# Antibody substitutions at a mixed nonpolar and charged protein surface

A surface that places aliphatic side chains beside acids, bases and exposed strand backbone requires a binder to bury nonpolar groups while satisfying polar ones. An antibody Fv faced this problem on the ABC-type transport auxiliary lipoprotein component domain-containing protein from Acetobacteraceae. All structures and binding effects described here were computed, and none was measured.

Target: MNRRLLLTLPLLAGGCSLLPSRPYLETRRYALEPRRPASAPRARAPRGAILLRTLRAGPGMEVRGLRLVRPDGTLDVAFYDEWLAPPADLVESALREWLIASGVFTAVAAPGSRLSTPFVLEAEMVALQAEPGQARAVMTALLLSSAGDLLADPRVLAQRRLEAVVPLPPEATPAAQAAGMQAALGKLFVELESWLVSSVPQIRRR

Starting Fv: VH: QITLKESGPTLVKPTQTLTLTCTFSGFPPWKFHDLTSWIRQPPGKALEWLALILGTGNKSNNPSLKSRLTVTKDTSKNQVVLTMTNMDPVDTATYYCARGDFATEGAYWGQGTLVTVSS VL: DIQMTQSPSSLSTSVGDRVTITCRASQGILNALAWYQQKPGKAPKLLIYEASKLESGVASRFSGSGSGTDFTFTISSLQPEDVATYFCQQYQILPWTFGQGTKLEIK

In silico complex, binder last:
């Protein structure tokens, strides 16, 4: 009885026009899948296997809403425009596919794999955002070598902060912002691949 | 104010173990990829990188010095410690610790400490 | 290990002159190169990183260029306070390695 009165009370309260009204709008969800160019050559001399650890989300990168930095420096997180999944998960999946396509490593293992991996890649997605006039992607990356001893900590081989930007049109729509961020991430992956090629020892015959 | 300071003995005899401490002040808490390096400079010679340690505890040593080097951290004391075994007169140098706001540039350096190795 | 060869080893020039110092890596290091200034009895001071980016608070007369194996450091107009030794450093591949240095003096 009382629950049916409460249901009719929301209908009566629906006439409360002084409250902020936010009509239900369908949330738009965007893919984040920068693709390695098919014309880009595969590596000629693959390194050993690499473990790609779970990509860390930097502060504020856990949320799905598209990120916009306003001209005054404040952050806006879109309410109606989201990535399909948490951004770090999408970036990790895209990075795995990119590294597989590159041929730099003989295999790209996931956490929990029993594959022996002489190399480990750890990364953090620091920023993926639209800004005045541009989209920006920022990642930090750490390359480790396995010592062969399961109890020993892996040795640091290289560390790098990677940053890429692409221009955005004035008054970019959320769709244009998402496309720009994807393009920035693809540009960052080109630089990350070059960094890995230069940092990881090649497997050589005697 | 951001500062680094090296401390430890200034005179060491051959074969002894050197222990140097780098103490930080004014830095934000250790982040995932923050690193601290030890670098030395023999009198009148080029800088030589010795070792690094990350906020995660991962490390790397210069392979030319291999097992002679141990680097550790004490996050609660804002300290990084270098231990170098079997000291020799050729190890006489000014020892620096350095820390950057990105991986390798050494944006912040300590003043250095001269360590002399002699009988 | 990547060897860093720096040239010249010393340089004597006049206030207001353009100074050029070169650094060559024994293998490709992309743009992972830094330039340092060191005055006697002092720690090195970072001037340039990523081959061409100016460190915060560093005078705009300092610049860097290059990629791969060949790098150039420039002082556009030498000032009296620029008397120092200058080093390059690669940080692409561990162990990180430094050039031998260039001692800069004023005539």
């Amino acid at each position: 009885m009382n629950r049916r009165l409460l249901l009719t009370l929301p209908l009566l309260a629906g006439g409360c026009s002084l409250l902020p009204s936010r009509p239900y709008l369908e949330t738009r969800r965007y893919a984040l899948e920068p693709r390695r160019p098919a014309s880009a050559p595969r590596a000629r001399a693959p390194r050993g296997a690499i473990l790609l650890r779970t990509l860390r989300a930097g502060p504020g990168m856990e949320v799905r809403g598209l990120r916009l930095v306003r001209p005054d420096g404040t952050l806006d997180v879109a309410f109606y425009d989201e990535w399909l999944a948490p951004p770090a998960d999408l970036v990790e999946s895209a990075l795995r596919e990119w590294l597989i396509a590159s041929g730099v490593f003989t295999a790209v293992a996931a956490p929990g794999s029993r594959l022996s991996t002489p190399f480990v890649l750890e990364a953090e997605m620091v920023a993926l955002q639209a800004e005045p006039g541009q989209a920006r992607a920022v990642m930090t990356a750490l390359l480790l070598s396995s010592a062969g001893d399961l109890l020993a900590d892996p040795r640091v081989l290289a560390q790098r902060r990677l940053e890429a930007v692409v221009p955005l049109p004035p008054e970019a729509t959320p769709a244009a912002q998402a496309a720009g961020m994807q393009a920035a991430l693809g540009k960052l992956f080109v630089e990350l691949e070059s960094w890995l090629v230069s940092s990881v020892p090649q497997i050589r015959r005697r | 104010q951001i500062t680094l300071k090296e401390s430890g003995p200034t005179l060491v005899k051959p074969t002894q173990t050197l222990t140097l401490t780098c103490t930080f002040s004014g830095f934000p808490p250790w982040k995932f990829h923050d690193l601290t390096s030890w670098i030395r400079q023999p009198p009148g010679k080029a800088l030589e990188w010795l070792a690094l340690i990350l906020g995660t505890g991962n490390k790397s040593n210069n392979p030319s010095l291999k097992s002679r080097l141990t680097v550790t951290k004490d996050t609660s004391k804002n300290q990084v410690v270098l231990t170098m075994t079997n000291m020799d007169p050729v190890d006489t140098a000014t020892y620096y610790c350095a820390r950057g706001d990105f991986a390798t540039e050494g944006a912040y350096w300590g003043q250095g400490t001269l360590v002399t190795v002699s009988s | 290990d990547i060897q860093m060869t720096q040239s010249p080893s010393s340089l004597s020039t006049s206030v207001g002159d353009r100074v050029t110092i070169t650094c060559r890596a024994s293998q490709g290091i992309l743009n992972a190169l830094a330039w340092y200034q060191q005055k006697p009895g002092k720690a090195p001071k970072l001037l340039i990183y990523e081959a061409s980016k100016l460190e915060s608070g560093v005078a705009s007369r300092f610049s860097g260029s290059g990629s791969g194996t060949d790098f150039t450091f420039t002082i556009s107009s030498l000032q009296p306070e620029d008397v120092a030794t200058y080093f390059c450093q690669q940080y692409q591949i561990l162990p990180w390695t430094f050039g031998q240095g260039t001692k800069l003096e004023i005539k």

Residues were numbered sequentially along each chain, without an antibody numbering scheme. Each design was built on and compared with the reference, the best design up to that point.

## Heavy-chain L35Y + light-chain I93S

The predicted effect of L35Y + I93S was neutral. Heavy-chain Leu35 had rested against target Gln159, which the larger tyrosine only grazed. Light-chain position 93 exchanged a marginal contact with target Ser198 for equally faint ones with Leu157 and Ala158. Neither substitution was kept.

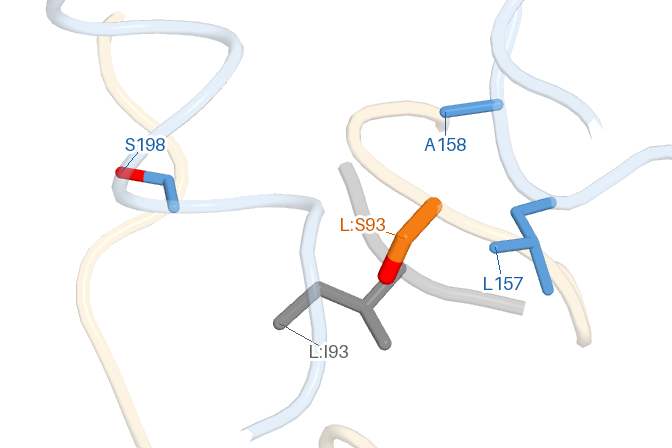
Light-chain I93S near target Leu157, Ala158 and Ser198, with the old side chain gray, the new one orange and target residues blue. Dashes in these pictures mark polar contacts in a single prediction; the text follows the consensus of the predictions, so the two can differ.

## Heavy-chain L52R + S60D

L52R + S60D came out far behind in the prediction. Heavy-chain Leu52 and Ser60 had both lain against target Val156, with the serine also hydrogen-bonding to its backbone. The variant could not be placed reliably, leaving its contacts unknown. Burying charges around a valine was plausibly costly, although neither substitution was tested alone.

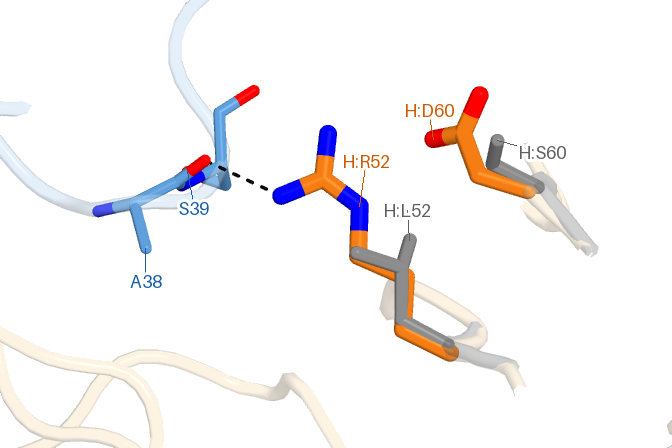
Heavy-chain L52R + S60D with target Ala38 and Ser39, the old binder superimposed on the new pose.

## Heavy-chain H33D + T104G

H33D + T104G left the prediction essentially unchanged. Heavy-chain His33 had contacted target Thr140 and Leu142. Aspartate hydrogen-bonded to Thr140 and, through its backbone, to target Gln159, but its proximity to target Glu124 may have offset these gains. Heavy-chain position 104 made no persistent contact in either form, while heavy-chain Phe102 newly met target Arg161. The reference stayed in place.

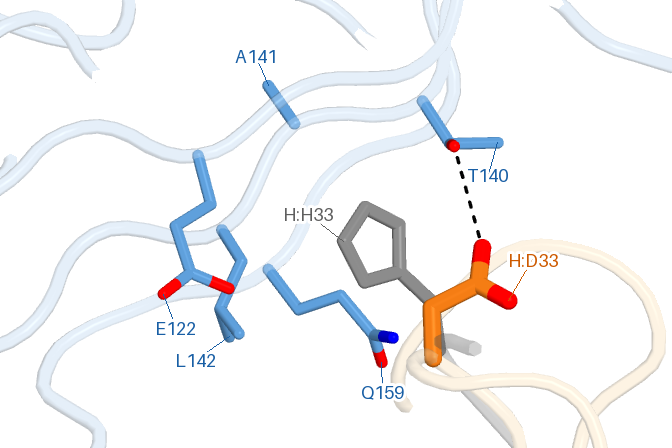
Heavy-chain H33D with target Glu122, Thr140, Leu142 and Gln159.

## Heavy-chain F32K + N58E

F32K + N58E was computed to be unfavorable. Heavy-chain Phe32 had lain against target Arg56 and Glu122, whereas lysine kept only the like-charged arginine. Heavy-chain Glu58 still touched target Leu144, but lost the asparagine's hydrogen bond to the target Pro154 backbone and sat near Glu122. Repulsion at either position could have contributed.

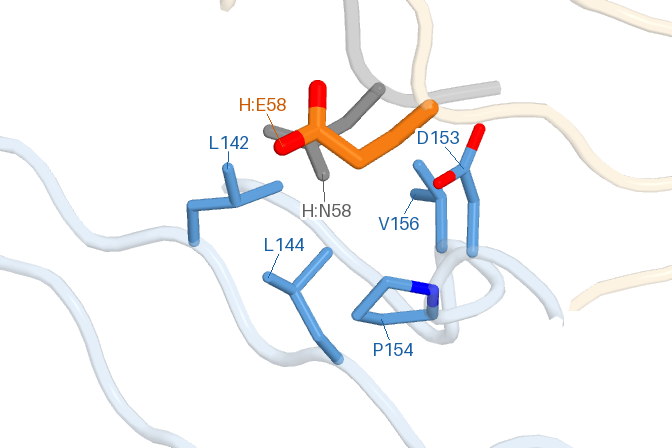
Heavy-chain N58E with target Leu142, Leu144, Pro154 and Val156.

## Heavy-chain H33L + light-chain I93S

For H33L + I93S, the predicted effect was strongly negative. No dependable structure emerged to show what replaced the contacts of heavy-chain His33 with target Thr140 and Leu142. Light-chain Ile93 had been peripheral, and I93S had already appeared in a neutral pair. Suspicion therefore fell on the loss of polarity at heavy-chain position 33, though that change was not isolated.

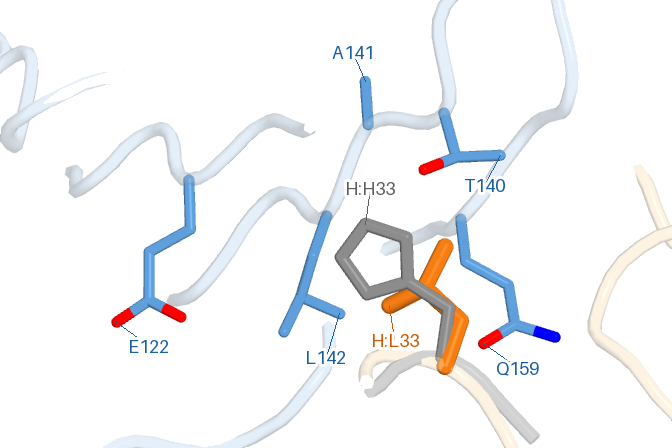
Heavy-chain H33L with target Glu122, Thr140, Leu142 and Gln159.

## Heavy-chain K59F + light-chain E50D

K59F + E50D came out level in the prediction and was not retained. Heavy-chain position 59 kept its main-chain hydrogen bond with target Val156, an interaction that did not involve the side chain. Light-chain Glu50 had only brushed target Arg161. Aspartate formed a salt bridge with target Arg160, which light-chain Tyr91 also reached, without evident net benefit.

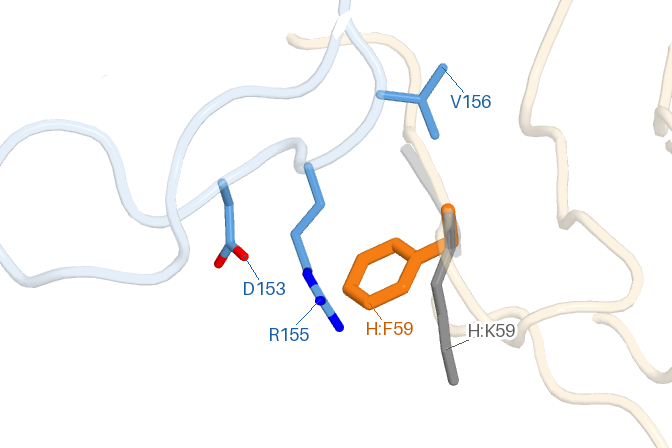
Heavy-chain K59F with target Asp153, Arg155 and Val156.

## Light-chain N31S + L94K

N31S + L94K came out far ahead in the prediction and became the reference. Light-chain Ser31 gave up the asparagine's hydrogen bond to target Arg160, which now formed a salt bridge with light-chain Glu50. Light-chain Lys94 traded nonpolar contact with target Val156 and Leu157 for hydrogen bonds to the Leu157 backbone and Gln159. Light-chain Gln92 also gained a bond to target Ser198. This rearranged polar network may have explained the gain, but neither substitution could be credited alone.

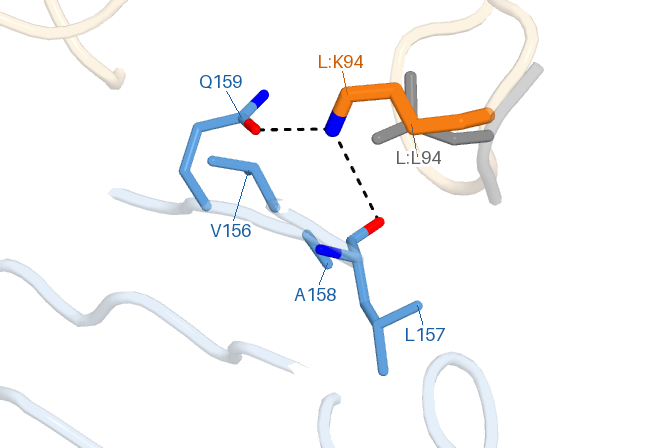
Light-chain L94K beside target Val156 through Gln159.

## Heavy-chain G100S + A103S + T104M + light-chain K94L

The predicted effect of G100S + A103S + T104M + K94L was positive, and all four were carried forward. The restored light-chain Leu94 lost the lysine's bond to target Gln159, but covered Val156 and Leu157 and paired with the Leu157 backbone. Heavy-chain Ser103 lay against target Arg161 as alanine had, while heavy-chain positions 100 and 104 remained without lasting contacts. Elsewhere, heavy-chain His33 gained a hydrogen bond to target Glu124, and heavy-chain Glu105 and light-chain Gln92 each lost one. No single cause stood out, but lysine at position 94 was evidently dispensable.

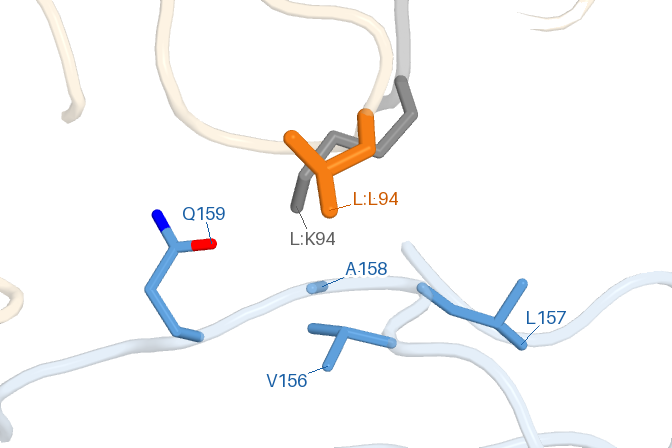
Light-chain K94L beside target Val156 through Gln159.

## Heavy-chain T56N + M104G

T56N + M104G fell behind the reference in the prediction. Heavy-chain Asn56 added a hydrogen bond to target Glu122 where threonine had made no stable contact, and neither residue at heavy-chain position 104 engaged the target steadily. However, heavy-chain Phe32 lost contact with target Ala123, Glu124 and Thr140, which may have outweighed the new bond.

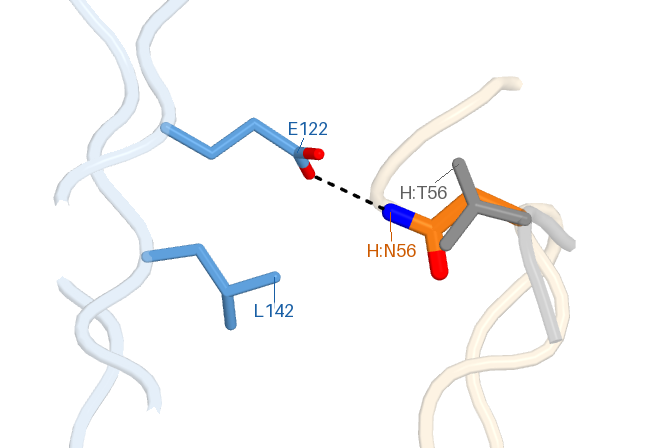
Heavy-chain T56N with target Glu122 and Leu142.

## Heavy-chain D101G + light-chain L94V

D101G + L94V was computed to be favorable and became the reference. Light-chain Val94 kept the backbone pairing and contact with target Leu157 but no longer covered Val156. Heavy-chain Asp101 had only skimmed target Arg161, and glycine made no lasting contact. Its neighbors gained hydrogen bonds, from the heavy-chain Phe102 backbone to target Gln159 and from heavy-chain Ser103 to the Arg161 backbone, although some other contacts lapsed. Glycine may have let CDR-H3 settle against the strand, but its contribution was not separated from the valine's.

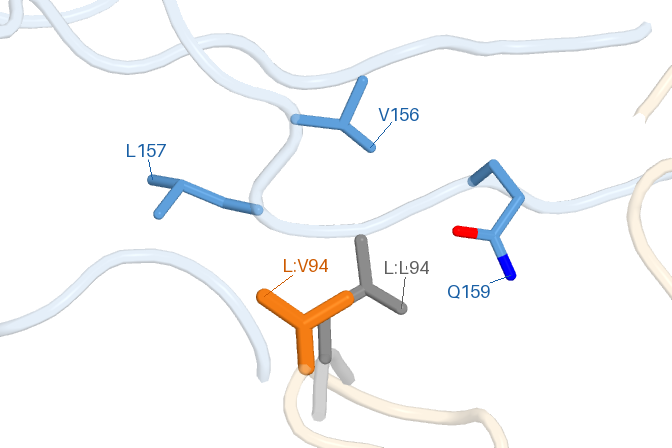
Light-chain L94V with target Val156, Leu157 and Gln159.

## Heavy-chain N58S + M104G + light-chain S31D + V94L

Together, N58S + M104G + S31D + V94L had a negative predicted effect. Heavy-chain Ser58 scarcely reached target Leu144, on which asparagine had rested, and heavy-chain Gly104 lost the methionine's faint contact with target Gln159. Light-chain Leu94 regained target Val156 but lacked the backbone bond to Leu157. Unlike serine, light-chain Asp31 formed a salt bridge with target Arg160, yet light-chain Glu50 and Gln92 each lost a contact with that arginine, suggesting competition for it.

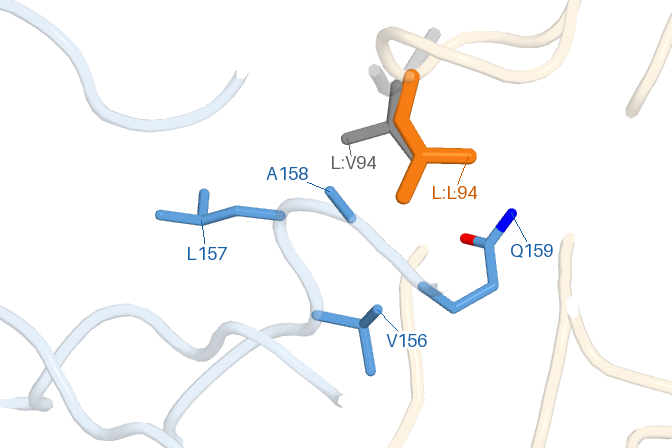
Light-chain V94L beside target Val156 through Gln159.

## Heavy-chain H33D + light-chain S31D

H33D + S31D was computed to be neutral and was not kept. Heavy-chain Asp33 stayed against target Thr140 but replaced the histidine's hydrogen bond to target Glu124 with a like-charge approach. Light-chain Asp31 again bridged to target Arg160 as Glu50 and Gln92 of the same chain lost contacts with it. Gains and losses may have cancelled.

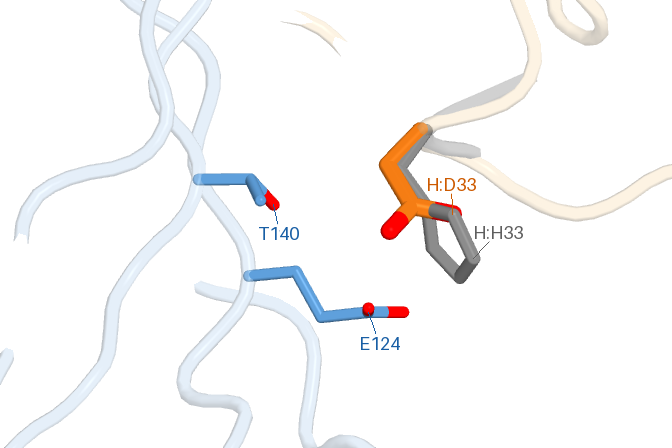
Heavy-chain H33D with target Glu124 and Thr140.

## Heavy-chain S60N + S103A + E105P + light-chain A32G

S60N + S103A + E105P + A32G came out behind in the prediction. Heavy-chain Asn60 kept the bond to the target Val156 backbone but leaned on Arg155 instead of Val156. Heavy-chain Ala103 exchanged the serine's bond to the target Arg161 backbone for contacts with Gln159 and Arg160, and heavy-chain Pro105 lost the glutamate's contact with Arg161. Light-chain position 32 remained marginal. Heavy-chain Phe32 also withdrew from target Glu122, Ala123 and Glu124, so the cost may have extended beyond the substituted loops.

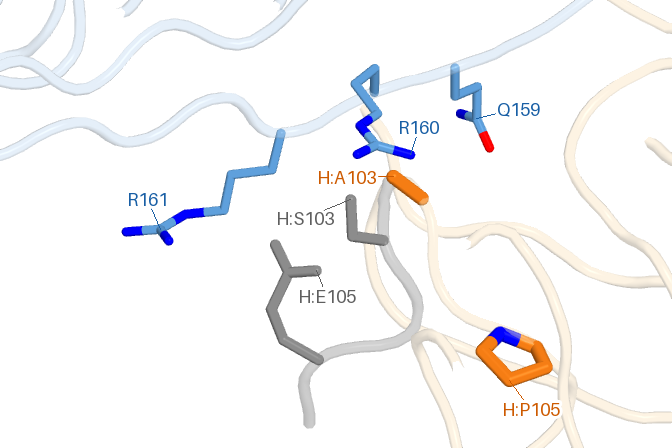
Heavy-chain S103A + E105P with target Gln159, Arg160 and Arg161.

## Heavy-chain L54V + light-chain E50W

L54V + E50W made no appreciable predicted difference, and the reference stood. Heavy-chain Val54 covered target Leu142 and Val156 as leucine had. Light-chain Trp50 lost the salt bridge to target Arg160 but stayed against it, suggesting that an aromatic face could stand in for the charge.

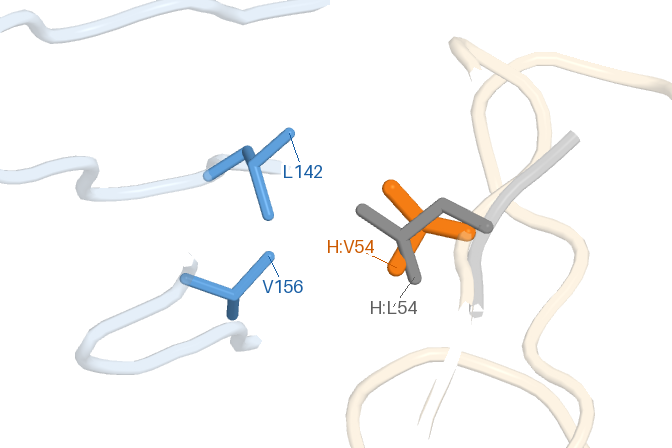
Heavy-chain L54V with target Leu142 and Val156.

## The best design and what the predictions favored

The best design carried heavy-chain G100S + D101G + A103S + T104M and light-chain N31S + L94V. It came out far ahead of the start in the prediction, with a confidently modelled interface.

Final Fv: VH: QITLKESGPTLVKPTQTLTLTCTFSGFPPWKFHDLTSWIRQPPGKALEWLALILGTGNKSNNPSLKSRLTVTKDTSKNQVVLTMTNMDPVDTATYYCARSGFSMEGAYWGQGTLVTVSS VL: DIQMTQSPSSLSTSVGDRVTITCRASQGILSALAWYQQKPGKAPKLLIYEASKLESGVASRFSGSGSGTDFTFTISSLQPEDVATYFCQQYQIVPWTFGQGTKLEIK

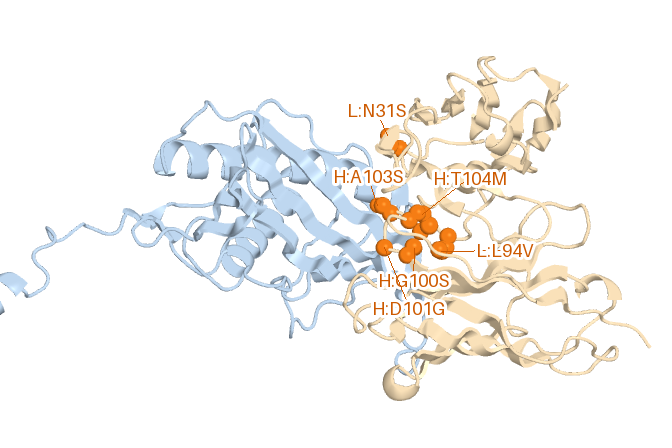
The final complex, with the target pale blue, the binder pale orange and side chains that differ from the start as orange spheres.

The predictions favored hydrogen bonds along the target strand from Val156 to Arg161, supplied by the backbones of heavy-chain residues 59 and 102 and light-chain residue 94, and by heavy-chain Ser60 and Ser103. Aliphatic side chains at heavy-chain 52 and 54 and light-chain 94 suited target Leu142, Val156 and Leu157, while heavy-chain Asn58 covered target Leu144. The aromatic heavy-chain Phe32 and Phe102 provided broad packing, and heavy-chain position 33 appeared to need a polar residue. Small residues at heavy-chain 101 and light-chain 31 accompanied predicted gains, with light-chain Glu50 and Gln92 engaging target Arg160.

The predictions disfavored combinations that put charges at heavy-chain 52 and 60, placed like charges beside target Arg56 and Glu122, loosened heavy-chain Phe32 or replaced heavy-chain Met104 with glycine. An added salt bridge or hydrogen bond did not ensure better predicted binding, particularly when existing contacts were lost alongside it.